The target was a tetratricopeptide repeat protein.

Target sequence: MKRTLLKTIALGSFLTCSAAAMADQSDYKLMVIEDSVAAAPEFEQPFNSCALNVESKNYTEAEAICTQAIALLKESRGPRLKVRELTSFALSNRGVARMMAKKDTAGLSDLYEAYQISKNSLVSHNLTRAKEDLSL

Starting binder sequence: MDAELLAEKIPELVKDFGFAEHDLNAFVYMIKRLIKTGEVTEDDKEHNAKIEAYVEANGGKLPKEVLKIIEEVRKVLA

All structures and binding outcomes described here were computed, and none was measured experimentally.

## Variant 1: Tyr29Lys + Thr37Lys

The binder's Tyr29, on helix 2, hydrogen-bonded to target Asp104 and lay against it and target Thr105, Leu108, Leu134 and Leu136; binder Thr37 had no stable partner. Should both become lysine, recognition of the target was predicted to deteriorate sharply. No reliable complex emerged, plausibly because a charged, flexible chain was a poor substitute for a ring among three leucines, although neither edit was tested alone. The starting design remained the current lead.

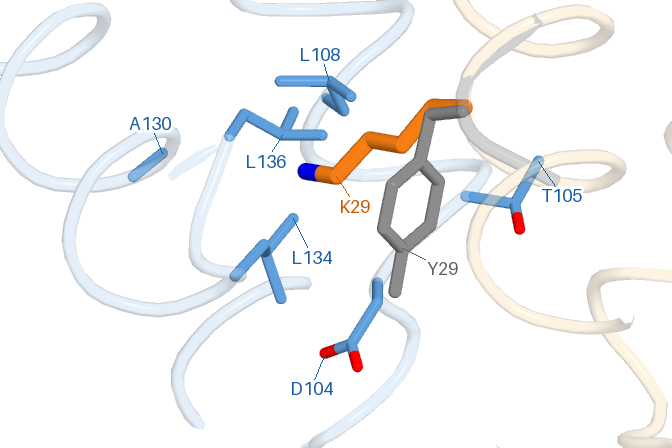
Tyr29Lys, overlaid on the earlier design's pose, near target Asp104, Leu108, Leu134 and Leu136, with the old side chain gray, the new one orange and target residues blue. Each close-up shows one of several predicted models, with close polar atoms joined by dashes; some don't hold up in repeat predictions, and the text doesn't count them.

## Variant 2: Ala26Gly + His47Phe

Binder Ala26 rested on target Ser109, and binder His47, on helix 3, on target Thr105. In the model, Ala26Gly + His47Phe appeared to leave the binder far worse at binding. Its position on the target became uncertain. Glycine may have removed a close contact and loosened helix 2, but this variant could not separate the edits.

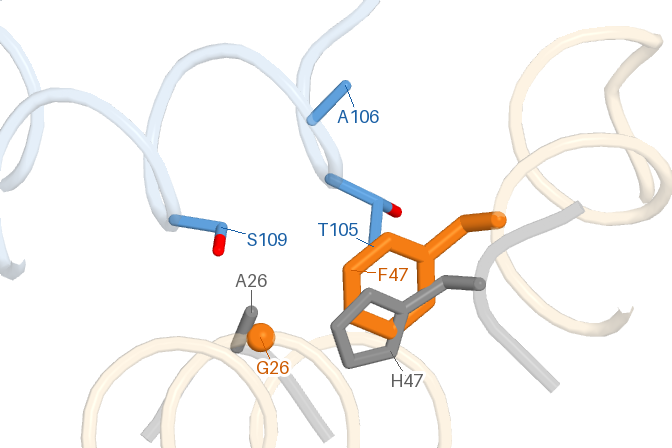
Ala26Gly + His47Phe beside target Thr105, Ala106 and Ser109.

## Variant 3: Met30Arg + Asp44Leu

Binder Met30 lay against target Thr105, to which binder Asp44 hydrogen-bonded. If both edits were made, binding was expected to be poorer. Arg30 formed a salt bridge with target Asp104, but Leu44 only grazed the threonine, and binder Tyr29 lost its hold on both target residues. These losses may have outweighed the salt bridge and new hydrogen bonds from binder Asp43.

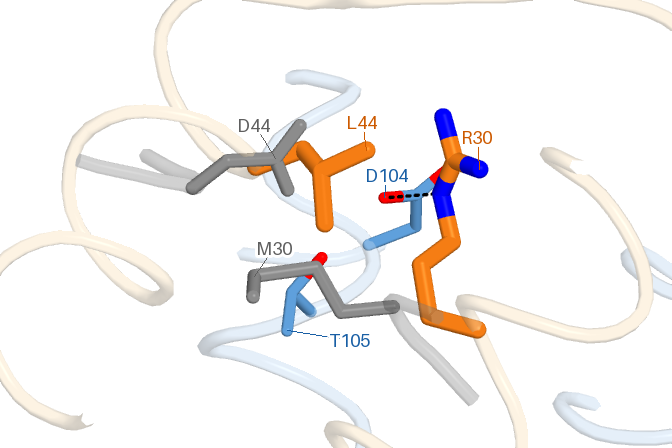
Met30Arg + Asp44Leu with target Asp104 and Thr105.

## Variant 4: Glu21Ile + Asp43Pro

Binder Glu21 brushed target Gln116, while binder Asp43 contacted target Lys103, Thr105 and Ala106, hydrogen-bonding to the backbone of the latter two. After these edits, the binder was predicted to bind much more loosely. No dependable arrangement was found. Proline could not supply those hydrogen bonds and may have distorted helix 3, though Glu21Ile could also have contributed.

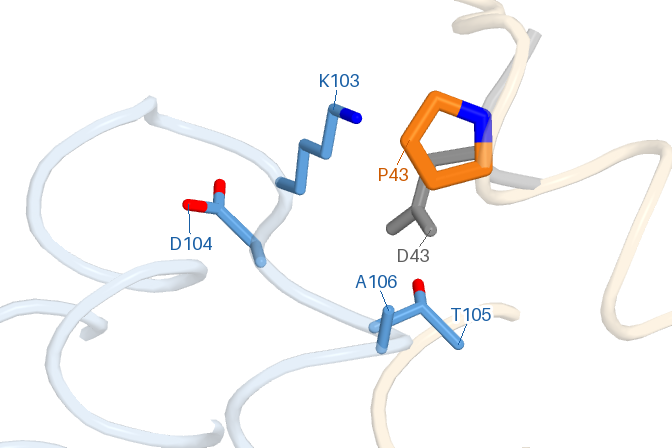
Asp43Pro near target Lys103, Asp104, Thr105 and Ala106.

## Variant 5: Glu21Gln + His22Arg

Binder His22 sat against target Tyr112 and Glu113, while binder Glu21 only just reached target Gln116. With both replaced, computed binding deteriorated greatly relative to the current lead, and the binder could not be placed with confidence. Although arginine might have paired with the target glutamate, the site may have needed histidine's compact ring; the share of each edit was unresolved.

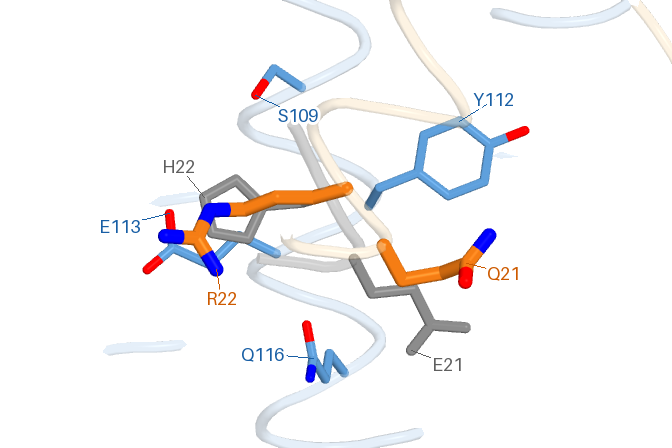
Glu21Gln + His22Arg with target Ser109, Tyr112, Glu113 and Gln116.

## Variant 6: Glu46Val

Binder Glu46, on helix 3, made only glancing contact with target Lys103. Should it become valine, recognition was predicted to deteriorate. Val46 had no persistent target contact. Because opposite charges attract even without close packing, the glutamate may have contributed more than its marginal contact suggested.

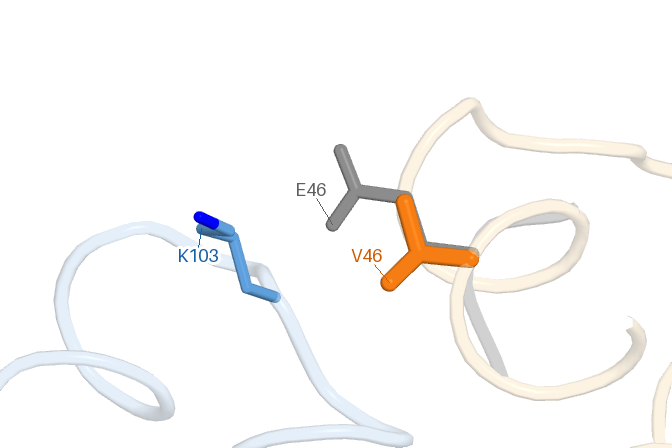
Glu46Val near target Lys103.

## Variant 7: Met30Leu + His47Phe

Binder Met30 and His47 both leaned on target Thr105. In the model, Met30Leu + His47Phe appeared to make the binder better at binding, and this variant became the current lead.

Phe47 kept the threonine contact, whereas Leu30 scarcely reached it. Binder Asp23 and Arg33 gained hydrogen bonds to target Ser109 and Thr105, respectively, while binder Asp43 lost its packing against target Thr105 and Ala106. A nonpolar ring may have suited the threonine's methyl group, but neither edit could be credited alone. The tolerance of Phe47 here pointed to glycine as the likelier problem in variant 2.

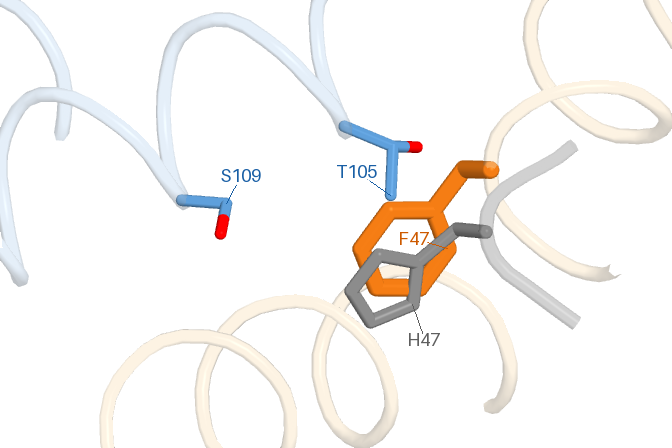
His47Phe with target Thr105 and Ser109.

## Variant 8: Asp43Phe

In the current lead, binder Asp43 formed a salt bridge with target Lys103. If it became phenylalanine, binding was expected to be comparable, and the edit was not retained. The ring lay along target Lys102 and Lys103, and binder Arg33 paired with target Asp104, but binder Arg33 and Asp44 lost their hydrogen bonds to target Thr105. Gains and losses apparently balanced.

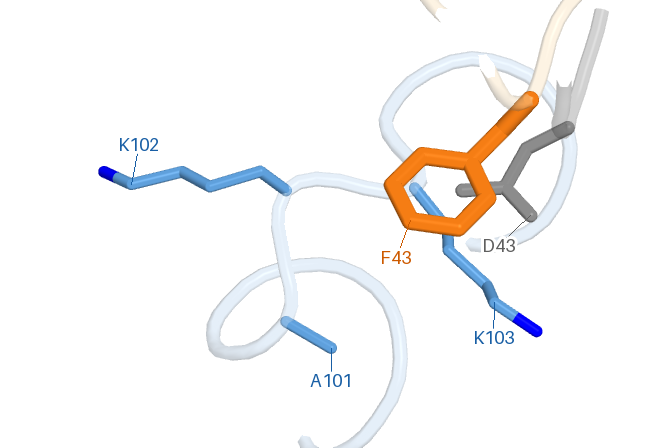
Asp43Phe beside target Ala101, Lys102 and Lys103.

## Variant 9: Lys68Glu

Binder Lys68, on helix 4, had no regular contact with the target. After Lys68Glu, the binder was predicted to bind about as before, leaving the current lead unchanged. Glutamate likewise found no partner, so the charge reversal probably lay too far from the interface to matter.

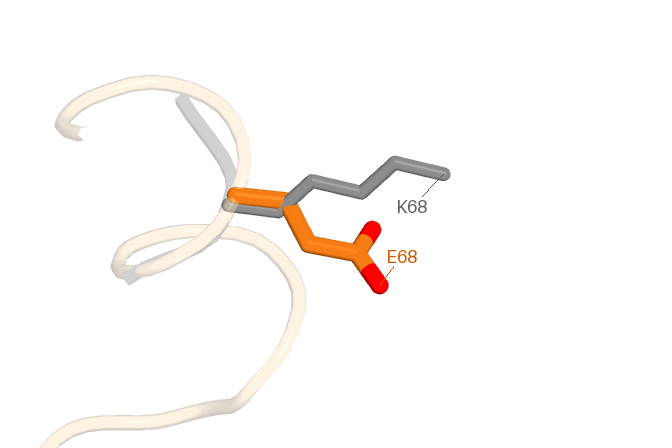
Lys68Glu, with no target residue close enough to be drawn.

## Variant 10: Asn25Leu

Binder Asn25, on helix 2, rested against target Tyr112. With Asn25Leu, computed binding improved over the current lead, and the edit was carried forward. Leucine touched the same tyrosine, so the gain probably reflected the character of the contact: a hydrocarbon side chain could cover the aromatic ring without the cost of stripping water from a polar amide.

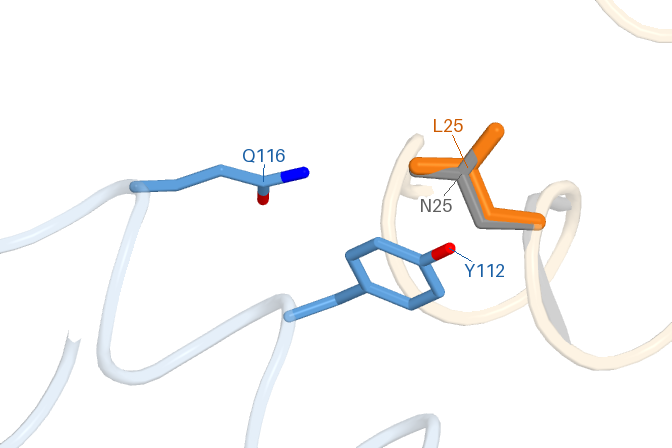
Asn25Leu with target Tyr112 and Gln116.

## Variant 11: Ala26Met

Binder Ala26 now fitted against target Thr105 and Ser109. Should methionine replace it, recognition was predicted to deteriorate severely. No credible bound arrangement remained. This single edit suggested that helix 2 approached the target too closely here to accommodate a long side chain.

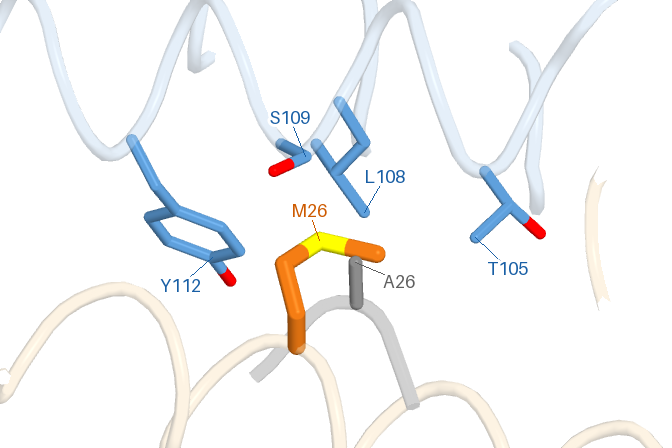
Ala26Met among target Thr105, Leu108, Ser109 and Tyr112.

## Variant 12: Ala26Ile + Glu46Gln

The same alanine, against target Thr105 and Ser109, was edited together with binder Glu46, which then had no stable target contact. In the model, the pair appeared to leave the binder worse at binding. Ile26 additionally reached target Leu108 and Tyr112, but binder His22, Asp23 and Tyr29 lost contacts with target Glu113, Ser109 and Thr105, respectively. Its bulk may have displaced these neighbours, although removing the charge at position 46 could also have mattered.

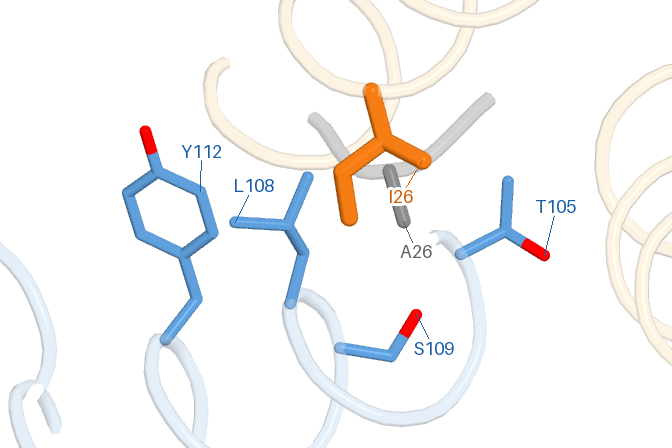
Ala26Ile among target Thr105, Leu108, Ser109 and Tyr112.

## Variant 13: Glu21Ser + Asp23Thr

Binder Glu21 skimmed target Gln116, and binder Asp23 hydrogen-bonded to target Ser109. After both edits, the binder was expected to bind far more loosely. The complex was too uncertain to yield contacts. Threonine may have been a poorer partner for the target serine than a carboxylate, but the effect of Glu21Ser could not be excluded.

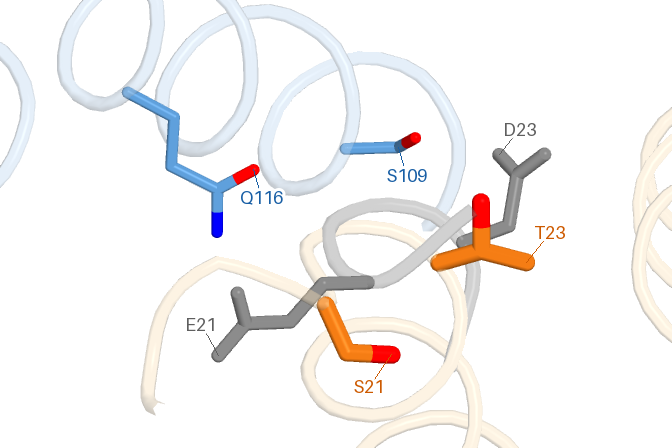
Glu21Ser + Asp23Thr with target Ser109 and Gln116.

## Variant 14: His22Ser + Tyr29Leu

Binder His22 contacted target Tyr112 and Glu113, while binder Tyr29 covered the target's leucine patch and hydrogen-bonded to its Asp104. If both rings were replaced, binding was predicted to be much poorer. No trustworthy placement resulted. Serine offered little packing surface, and leucine lacked tyrosine's reach and hydroxyl, so either edit might have been responsible.

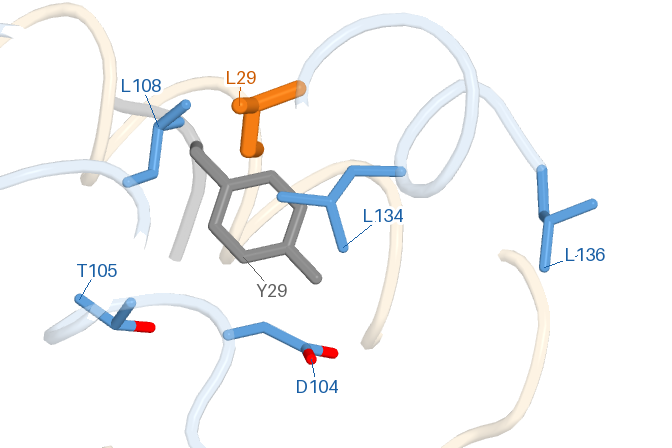
Tyr29Leu near target Asp104, Thr105, Leu108, Leu134 and Leu136.

## Variant 15: Lys9Phe + Asp43Phe

Binder Lys9, on helix 1, had no lasting target contact, and binder Asp43 lay against target Lys103. With both changed to phenylalanine, computed binding improved, and this variant became the current lead.

Phe43 rested on target Lys102 and Lys103, presumably along their hydrocarbon stems, while Phe9 stayed out of contact. Binder Arg33 exchanged its hydrogen bond to target Thr105 for a salt bridge with target Asp104; binder Asp44 lost its bond to that threonine and sat near that aspartate. Since Asp43Phe alone had made little difference, the gain may have depended on Phe9 or on the Leu25 acquired since. The contacts did not explain the difference.

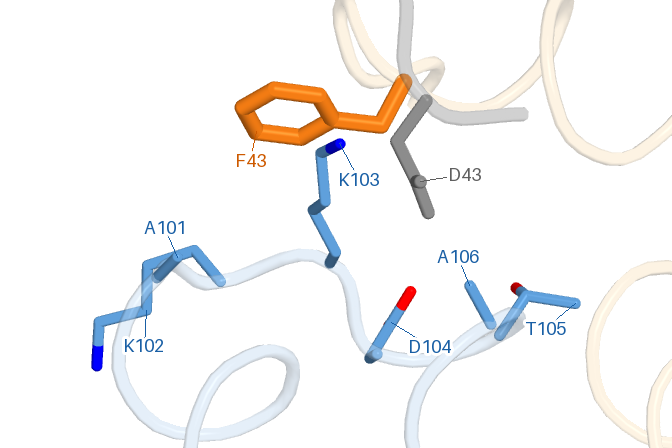
Asp43Phe beside the target stretch from Ala101 to Ala106.

## Variant 16: Glu56Lys

Binder Glu56, on helix 3, had no consistent target partner. Should it become lysine, recognition was predicted to continue essentially unaltered, and the edit was not kept. Lys56 also stayed clear of the target, which probably accounted for the tolerance of either charge.

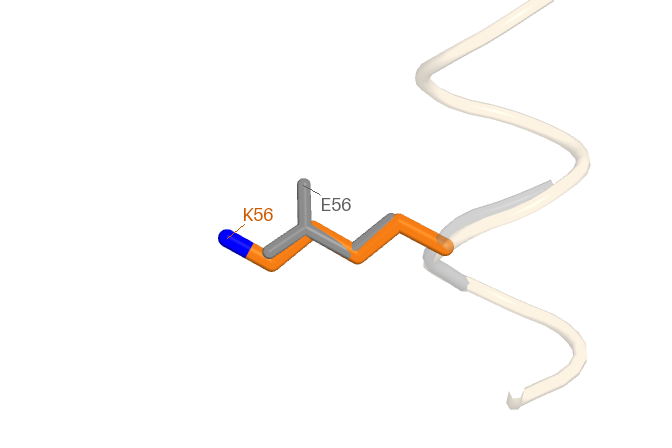
Glu56Lys, with no target residue near enough to be shown.

## Variant 17: Ala20Asp + His22Asp

Binder Ala20 lay in a loop without stable target contact, while binder His22 touched target Tyr112 and now hydrogen-bonded to target Glu113. In the model, the two aspartates appeared to leave the binder far worse at binding. No well-defined complex was obtained. Loss of the ring and added negative charge near the target glutamate were plausible causes, although the edits were not separated.

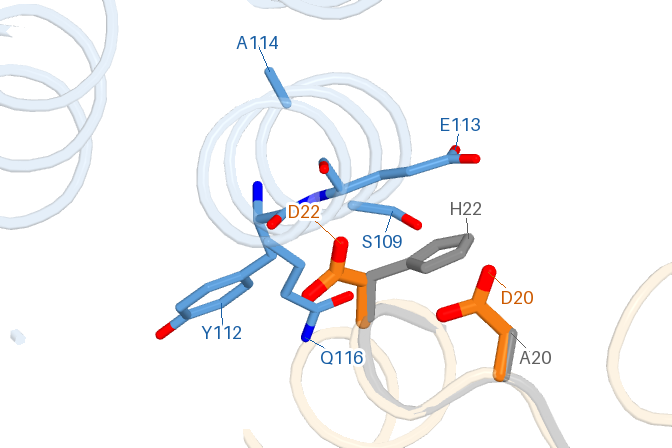
Ala20Asp + His22Asp, overlaid on the earlier design's pose, near target Ser109, Tyr112, Glu113 and Gln116.

## The final design and the target's preferences

Variant 15 was the best design overall, carrying Lys9Phe + Asn25Leu + Met30Leu + Asp43Phe + His47Phe. It was predicted to bind far better than the starting design, through a confidently modelled interface.

Final binder sequence: MDAELLAEFIPELVKDFGFAEHDLLAFVYLIKRLIKTGEVTEFDKEFNAKIEAYVEANGGKLPKEVLKIIEEVRKVLA

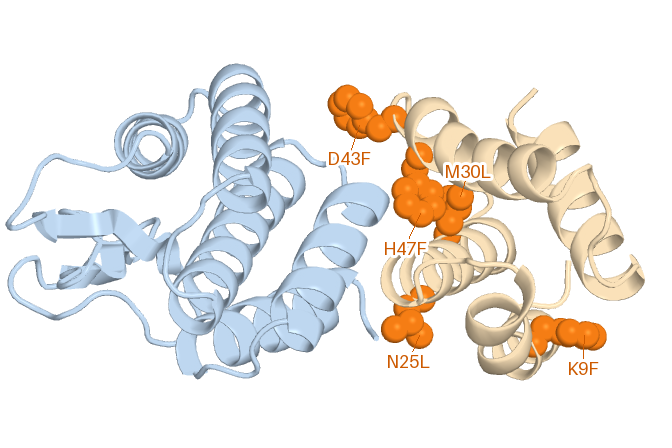
The final complex, with the target pale blue, the binder pale orange and side chains differing from the start as orange spheres.

The predictions favored an interface carried mainly by the binder's helix 2. Tyr29 supplied a ring for target Leu108, Leu134 and Leu136 and a hydrogen bond to target Asp104. Binder position 25 preferred nonpolar leucine against target Tyr112, and position 26 preferred small alanine against target Thr105 and Ser109. Around these, binder Glu21, His22, Asp23 and Arg33 provided polar partners for target Gln116, Glu113, Ser109 and Asp104, respectively.

On binder helix 3, the predictions favored an acidic residue at position 46, which ultimately formed a salt bridge with target Lys103 despite lying near target Glu63. Phenylalanine suited binder position 43, against target Lys102 and Lys103, and position 47, against target Thr105, although each improved predicted binding only alongside another edit.

The clearest changes to avoid were a long side chain at binder position 26 and replacement of the acid at position 46 with valine. Paired edits also argued, less directly, against replacing binder His22, Asp23 or Tyr29, against glycine at position 26 or proline at position 43, and against gaining new contacts at the expense of those already made by helix 2.